The target is an ABM domain-containing protein from Aerococcus: MFVILQKITTEAEHTEDVIKKLGDREIITEQDGFVDMSVLKGEEQEDGKDVIFVIGRWENKDAWAAWEASDKRDQPNDPDKAEIVSMTAGKFDSQVILESK

The starting antibody Fv, its heavy (HC) and light (LC) chains each numbered sequentially: VH: DVQLQESGPSLVKPSQTLSLTCSVTGDSVSKKSWSWIRKFPGNRLEYMGYVSYEGNTLYNPSLKSRISITRDTSKNQYYLDLNSVTTEDTATYYCANLRLAYWGQGTLVTVSA VL: DIVLTQSPATLSVTPGNSVSLSCRASQSVAFYLHWYQQKSHESPRLLIKFADDLESGIPSRFSGSGSGTDFTLSINSVETEDFGMYFCQQDLTQPYTFGGGTKLEIK

Computed backbone of the complex, before any changes:
Amino acid sequence: MFVILQKITTEAEHTEDVIKKLGDREIITEQDGFVDMSVLKGEEQEDGKDVIFVIGRWENKDAWAAWEASDKRDQPNDPDKAEIVSMTAGKFDSQVILESK
Amino acid sequence: DVQLQESGPSLVKPSQTLSLTCSVTGDSVSKKSWSWIRKFPGNRLEYMGYVSYEGNTLYNPSLKSRISITRDTSKNQYYLDLNSVTTEDTATYYCANLRLAYWGQGTLVTVSA
Amino acid sequence: DIVLTQSPATLSVTPGNSVSLSCRASQSVAFYLHWYQQKSHESPRLLIKFADDLESGIPSRFSGSGSGTDFTLSINSVETEDFGMYFCQQDLTQPYTFGGGTKLEIK
Repeated sequence: MFVILQKITTEAEHTEDVIKKLGDREIITEQDGFVDMSVLKGEEQEDGKDVIFVIGRWENKDAWAAWEASDKRDQPNDPDKAEIVSMTAGKFDSQVILESK
Repeated sequence: DVQLQESGPSLVKPSQTLSLTCSVTGDSVSKKSWSWIRKFPGNRLEYMGYVSYEGNTLYNPSLKSRISITRDTSKNQYYLDLNSVTTEDTATYYCANLRLAYWGQGTLVTVSA
Repeated sequence: DIVLTQSPATLSVTPGNSVSLSCRASQSVAFYLHWYQQKSHESPRLLIKFADDLESGIPSRFSGSGSGTDFTLSINSVETEDFGMYFCQQDLTQPYTFGGGTKLEIK
């Protein structure tokens, strides 16, 4: 499975709106090979700012690349730079190494 | 196979409106988002804006009062209008898709009296 | 606006040698950094997308690396057809921006 991990830093007043806008991106669920997307909220702030992580899971890298190269990646309600202090991201191959019975 | 071709005047007088057409073949204008880019003398590239597959536009703030990007799905074309041009608008103008993977050949537009 | 600073402005190389071109962003663009080649009298050609993904049809001597603010385009064993301008471009934050370019020329 292919994973995109994003780290997003937000001013606290914008965090819930950013999460809502990420969830409003239903068009991504129509993309072949999309598995799911999760948001992890940090319990503590960094330098007075909220930190969230977004985990996007894809069946393979090619499915992710087709999405990222598409025109659908930009949506009208996407969080803008006024709502996000910073964002970094990484590309990962993932595997399940322990699984519940 | 997607092909883009710019057309329009090569010479425009100051204060006039620069109007260019991009003709698209091999794909539907209504199914994709389309950009305009220009290259100034001296190799500086500027992203001008786009029209989305839904018909929405986004313009570079440096141009927002002067720029208009429109499309005509029946002709499979999209357009650039740049109002009130000056000699500083002299550039090679390119049409391209939103992701800038496919570019037209470019057309040089000179703004001079 | 995100400023992309490319260095060096001009790079002279003998064919067969390898080179690296730098692009630095004024703030993080994550991996939304793309590389273009523009030869004389041609339109820009996409070489590398998403920092390190080689575009289909581009020779494997081209590669990209980096994330965040520091990015590198590498050309292993430069060929005569590789001479021209190279631009980086970001599409994370509107307005999208280009670097000032690096001219690759024969030594």

Every structure and every effect on binding here is computed, not measured.

## Candidate 1

Problem: The starting design is our first template. Its LC Phe31 rests against target Ile4, Trp64, Ala89 and Lys91, while LC Gln94 grazes target Lys81. Does LC Phe31Trp/Gln94Glu at least match it?

Solution: No, it is predicted to fall short. The tryptophan adds contact with target Gly90 and a hydrogen bond to Glu68, and the glutamate pairs with Lys81. However, LC Phe50 loses its hold on target Trp64 and Lys91, suggesting that the larger ring crowds its neighbours.

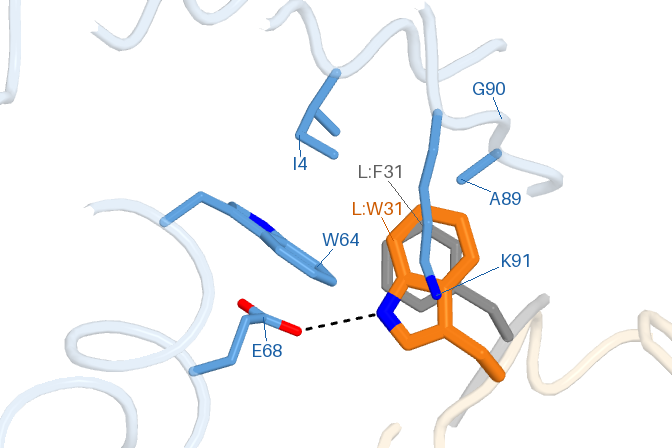
LC Phe31Trp, old side chain gray and new orange, with target Ile4, Trp64, Glu68 and Lys91 in blue. The close-ups each come from a single predicted structure, whose polar contacts are dashed; some don't hold up in repeat predictions, and the text doesn't count them.

## Candidate 2

Problem: HC Ser33 touches target Asp71 and bonds to it through its own backbone; LC Phe31 covers the target's Ile4 and Trp64 patch. How does HC Ser33Arg/LC Phe31Asp bind compared with the template?

Solution: Far more weakly, the prediction says. No reliable pose emerges, so contacts cannot explain it, but burying a carboxylate against nonpolar groups is probably costly.

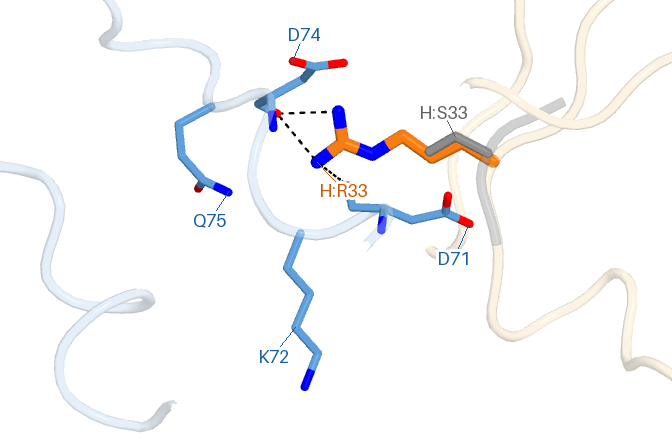
HC Ser33Arg with target Asp71, Lys72, Asp74 and Gln75.

## Candidate 3

Problem: HC Ser33 sits against target Asp71, and LC Thr93 hardly reaches target Lys81. Does HC Ser33Asn/LC Thr93Trp improve or worsen binding?

Solution: It improves predicted binding and becomes the template. The asparagine keeps serine's contacts and adds a hydrogen bond to the backbone of target Asp71. The tryptophan spreads over target Asp80, Lys81 and Ile84. Either the extra bond or the newly buried surface could be responsible.

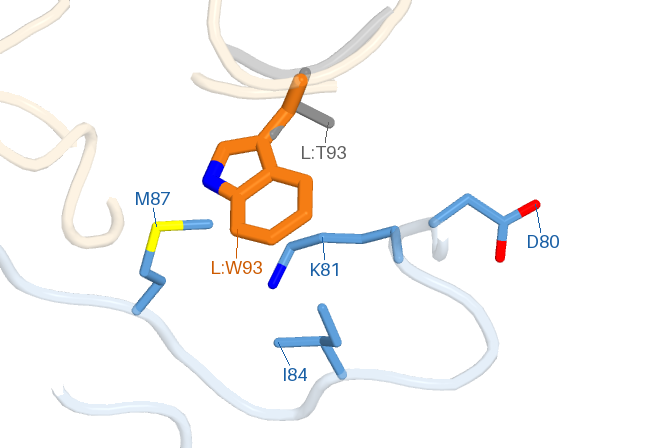
LC Thr93Trp with target Asp80, Lys81, Ile84 and Met87.

## Candidate 4

Problem: HC Leu100 has no lasting target contact. LC Tyr32 hydrogen-bonds to target Glu68 and leans on Arg73. We need a binder at least as good as the template; does HC Leu100Arg/LC Tyr32Trp clear that bar?

Solution: Yes, it is predicted to surpass it, and both edits are carried forward. The arginine forms a salt bridge with target Asp71 and bonds to the Ala69 backbone. The tryptophan keeps the bond to target Glu68 and reaches Ala89. Together, these gains apparently outweigh a lost salt bridge between LC Asp91 and target Arg73.

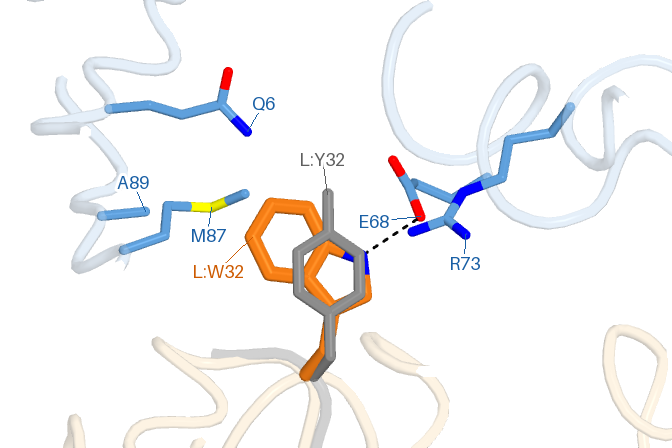
LC Tyr32Trp with target Glu68, Arg73 and Ala89.

## Candidate 5

Problem: HC Asn97 now hydrogen-bonds to target Asp71, and LC Ser28 to the backbone of target Met87. How does HC Asn97Phe/LC Ser28Tyr compare with the template?

Solution: Its modelled binding is far weaker. The phenylalanine only brushes target Ala69, and the tyrosine lies against target Ser86 and Met87. Both hydrogen bonds vanish, as does a salt bridge from HC Arg99 to target Glu68. Bulky rings seem poor substitutes for small, well-placed polar groups.

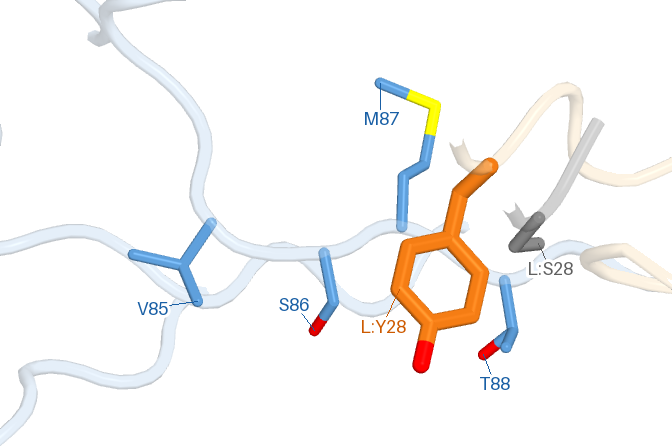
LC Ser28Tyr with target Val85, Ser86, Met87 and Thr88.

## Candidate 6

Problem: LC Asp52 forms a salt bridge with target Lys91, and LC Trp93 covers target Asp80, Lys81, Ile84 and Met87. Does LC Asp52Asn/Trp93Glu help or hurt?

Solution: It hurts predicted binding greatly. The asparagine offers target Lys91 only a neutral hydrogen bond, and the glutamate contacts just Lys81. Although that contact is a salt bridge, it probably cannot repay the lost charge pair and broad packing.

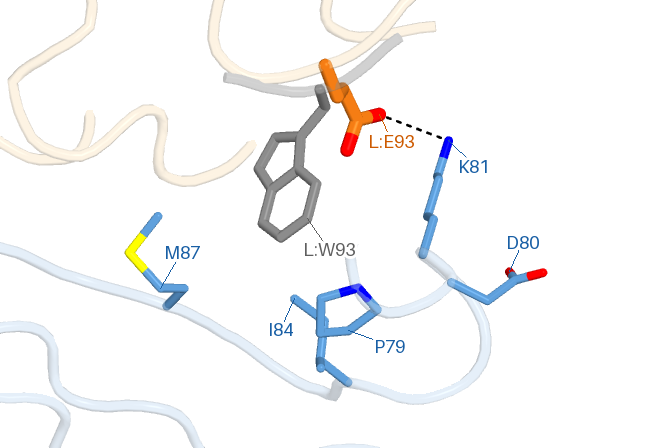
LC Trp93Glu with target Asp80, Lys81, Ile84 and Met87.

## Candidate 7

Problem: LC Phe31 nestles among target Ile4, Trp64, Ala89, Gly90 and Lys91, while LC Asp91 scarcely meets target Arg73. Is LC Phe31Gly/Asp91Tyr at least as good as the template?

Solution: No, it is predicted to fall far short, with no dependable pose to inspect. Glycine presumably leaves the nonpolar patch uncovered and loosens the loop, though the tyrosine may also contribute.

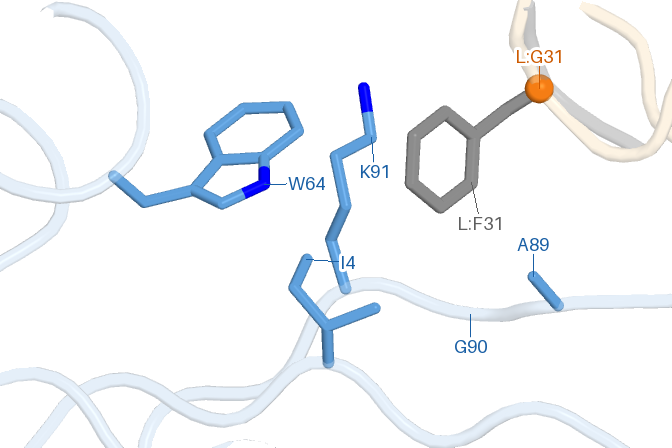
LC Phe31Gly, laid onto the template's pose, with target Ile4, Trp64, Ala89 and Lys91.

## Candidate 8

Problem: LC Ser28 bonds to the target's Met87 backbone, and LC Phe31 lies further along that strand, at target Ala89 to Lys91. How does LC Ser28Asn/Phe31Ala bind relative to the template?

Solution: It is expected to bind far more weakly. Its placement is too uncertain to read contacts from, but a methyl group is probably too small to replace the ring.

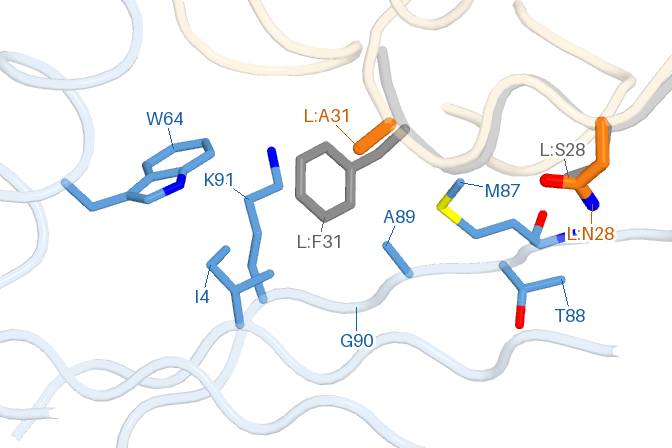
LC Ser28Asn/Phe31Ala with target Ile4, Trp64, Met87 and Ala89.

## Candidate 9

Problem: LC Phe31 fills the patch around target Ile4 and Trp64, and LC Tyr96 hydrogen-bonds to target Asp74. Does LC Phe31Val/Tyr96Phe improve or worsen binding?

Solution: It worsens computed binding. Valine only skims the patch, and the new phenylalanine, lacking a hydroxyl, hardly meets target Asp74. Either loss may matter, but nonpolar character without reach looks insufficient at LC 31.

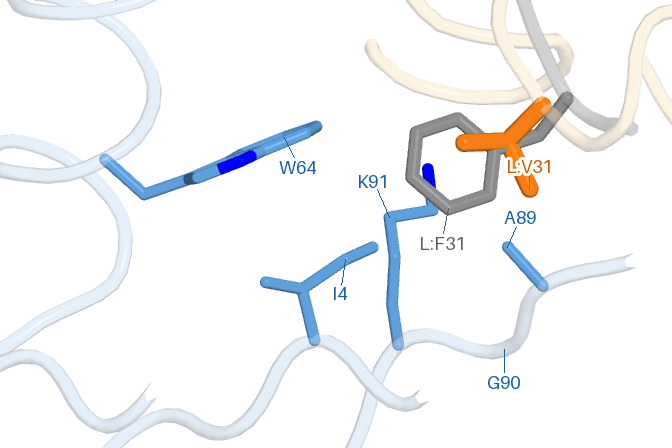
LC Phe31Val with target Ile4, Trp64, Ala89 and Lys91.

## Candidate 10

Problem: LC Phe31 spans target Ile4, Trp64 and Ala89 to Lys91; LC Asp53 pairs with target Lys61 and Lys91. Does LC Phe31Leu/Asp53Glu hold the template's level?

Solution: No, the prediction puts it far below. Glutamate keeps both salt bridges, while leucine touches target Ala89 to Lys91 but misses Ile4 and Trp64. Lost aromatic packing is a plausible cause, although the longer acid may share the blame.

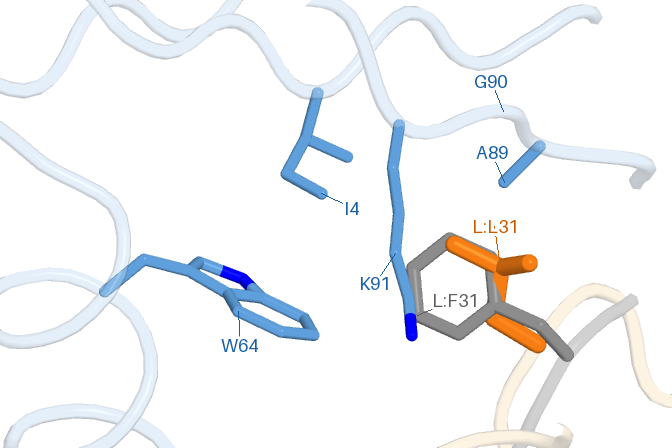
LC Phe31Leu with target Ile4, Trp64, Ala89, Gly90 and Lys91.

## Candidate 11

Problem: HC Lys32 touches target Asp71, which HC Asn33 holds with hydrogen bonds. How does HC Lys32His/Asn33Arg compare with the template?

Solution: It is predicted to bind more weakly. The histidine stays on target Asp71, adding a backbone bond, but the arginine turns to a salt bridge with target Asp74. HC Asn97 also loses its bond to target Asp71. The long side chain may disrupt a network worth more than its new charge pair.

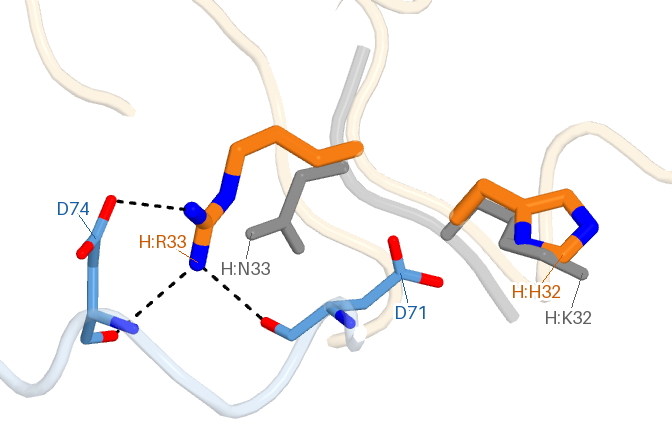
HC Lys32His/Asn33Arg with target Asp71 and Asp74.

## Candidate 12

Problem: HC Arg99 forms salt bridges with target Glu68 and Asp74, and LC Trp93 lies across target Asp80, Lys81, Ile84 and Met87. Does HC Arg99Leu/LC Trp93Thr strengthen or weaken binding?

Solution: It weakens modelled binding sharply. Leucine finds no stable partner, and threonine retains only target Lys81. LC Asp91 regains its bridge to target Arg73, seemingly too little to offset the combined loss of charge pairing and buried surface.

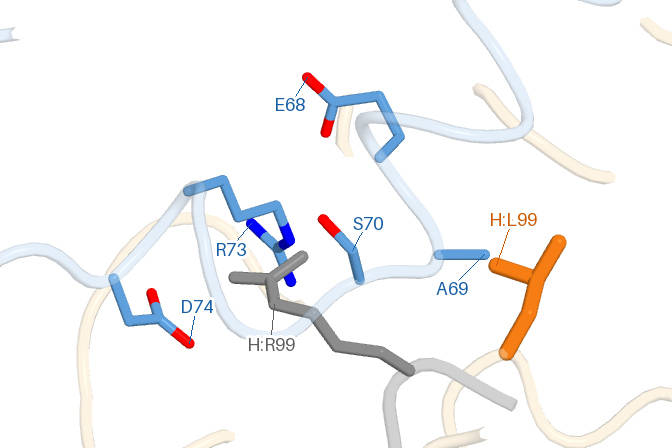
HC Arg99Leu with target Glu68, Ala69, Arg73 and Asp74.

## Candidate 13

Problem: HC Lys32 rests on target Asp71, and LC Phe31 on the target's Ile4 and Trp64 patch. Does HC Lys32His/LC Phe31Asp clear the template's bar?

Solution: No, it is predicted to miss by a wide margin and yields no trustworthy pose. Candidate 2 shares the aspartate and behaves alike, which points to charge on this patch as the trouble without isolating it.

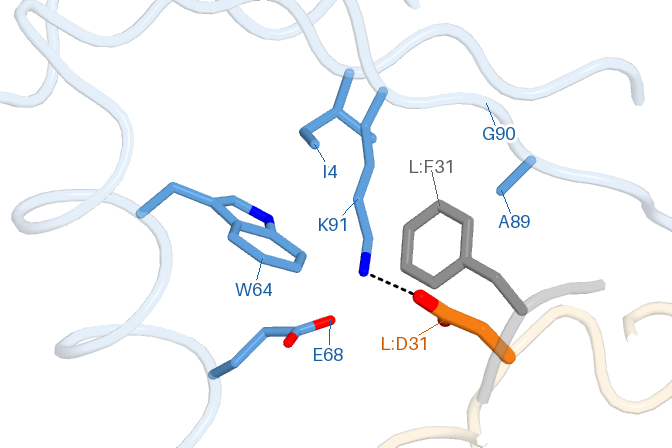
LC Phe31Asp with target Ile4, Trp64, Glu68 and Lys91.

## Candidate 14

Problem: HC Tyr53 leans on target Asp71 and Lys72, and LC Tyr96 bonds to target Asp74. How does HC Tyr53Ile/LC Tyr96Trp bind compared with the template?

Solution: More tightly, by prediction, so it becomes the template. Isoleucine keeps only target Lys72, tryptophan lies against Asp74 without the hydrogen bond, and framework LC Ile2 meets target Lys81. These contacts do not clearly explain the gain; the larger ring may fill space better.

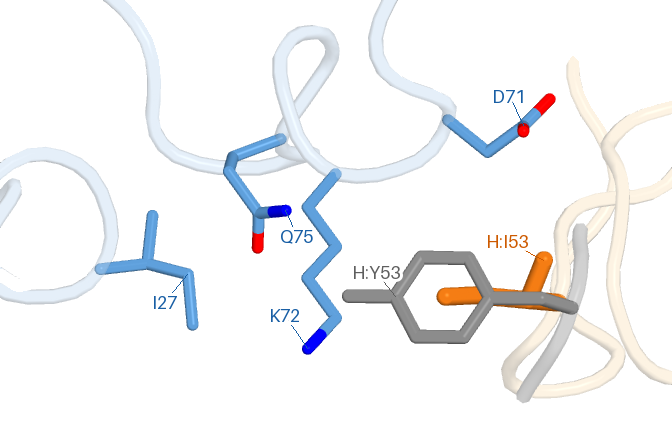
HC Tyr53Ile with target Ile27, Asp71, Lys72 and Gln75.

## Candidate 15

Problem: HC Asn33 bonds to target Asp71, while HC Arg100 engages target Asp71 and Ala69. Does the reversion HC Asn33Ser/Arg100Leu improve or worsen binding?

Solution: It worsens predicted binding. Serine drops the bond to the target's Asp71 backbone, leucine makes no lasting contact, and HC Lys32 and Asn97 also release that aspartate. The reverted pair probably supports a shared polar network.

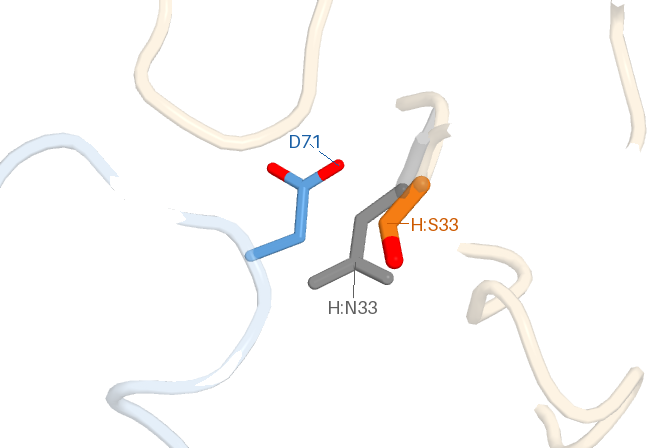
HC Asn33Ser with target Asp71.

## Candidate 16

Problem: HC Lys31 grazes target Asp71, and LC Trp32 bonds to target Glu68 while touching Ala89. Is HC Lys31Leu/LC Trp32Tyr at least the template's equal?

Solution: No, its computed binding falls short. Leucine has no steady partner, and tyrosine touches target Glu68 without bonding to it or reaching Ala89. The indole may span this site better, though removing a positive charge near target Asp71 could also cost something.

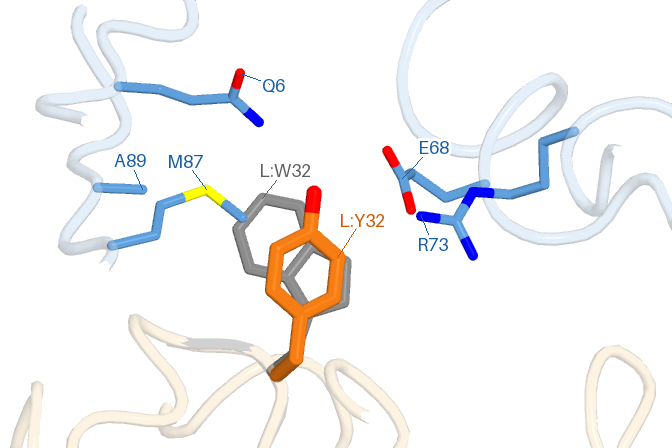
LC Trp32Tyr with target Glu68, Arg73 and Ala89.

## Candidate 17

Problem: LC Asp53 bridges target Lys61 and Lys91, and LC Leu92 sits against target Met87. How does LC Asp53Glu/Leu92Ala compare with the template?

Solution: It is expected to bind more weakly. Both salt bridges survive, but alanine hardly reaches target Met87. LC Ala30 and Trp32 pick up that methionine, while some HC contacts with target Asp71 and Lys72 lapse. Lost leucine packing or a shift caused by the longer acid could be responsible.

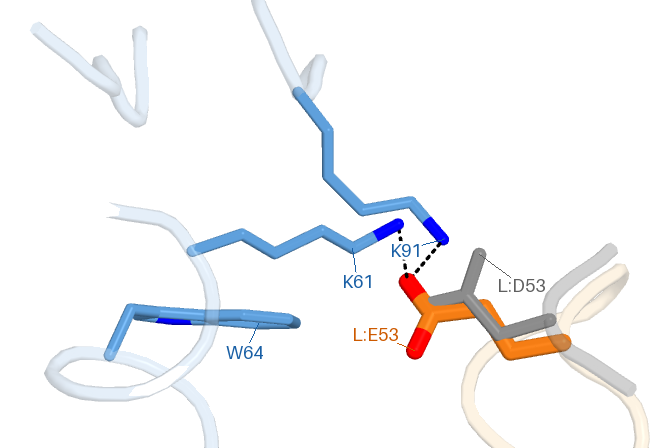
LC Asp53Glu with target Lys61, Trp64 and Lys91.

## What this target wants

The best design is candidate 14, which carries HC Ser33Asn/Tyr53Ile/Leu100Arg and LC Tyr32Trp/Thr93Trp/Tyr96Trp. It is predicted to bind far better than the start, through a confidently modelled interface.

Its sequence: VH: DVQLQESGPSLVKPSQTLSLTCSVTGDSVSKKNWSWIRKFPGNRLEYMGYVSIEGNTLYNPSLKSRISITRDTSKNQYYLDLNSVTTEDTATYYCANLRRAYWGQGTLVTVSA VL: DIVLTQSPATLSVTPGNSVSLSCRASQSVAFWLHWYQQKSHESPRLLIKFADDLESGIPSRFSGSGSGTDFTLSINSVETEDFGMYFCQQDLWQPWTFGGGTKLEIK

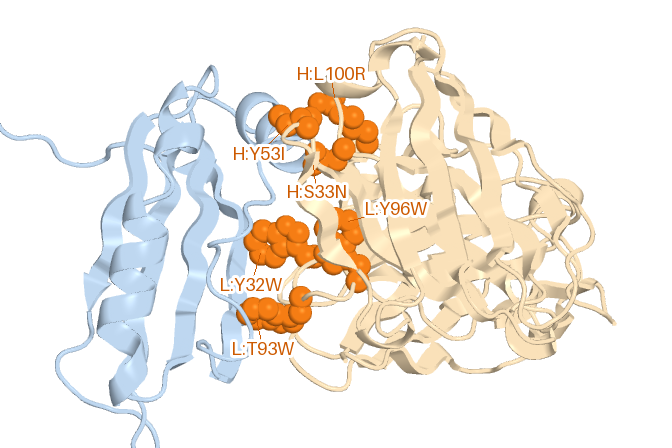
The final complex, target pale blue and binder pale orange, with side chains that differ from the start as orange spheres.

The predictions favor aromatic coverage from the light chain: LC Phe31 on target Ile4 and Trp64, LC Trp32 between target Glu68 and Ala89, and LC Trp93 across target Asp80, Lys81, Ile84 and Met87. Around these, they favor LC Asp52 and Asp53 facing the target's lysines, with LC Ser28 and Leu92 at target Met87.

From the heavy chain, they favor compact hydrogen-bonding residues and positive charge: HC Asn33, Asn97 and Arg100 around target Asp71, and HC Arg99 at target Asp74. HC Ile53 and LC Trp96 are favored as a pair.

Because edits always come in pairs, each individual preference is an inference. Still, every candidate that replaces LC Phe31 is predicted to bind worse. The predictions also discourage putting rings in place of the small polar anchors, or trading broad packing or the network around target Asp71 for an isolated salt bridge.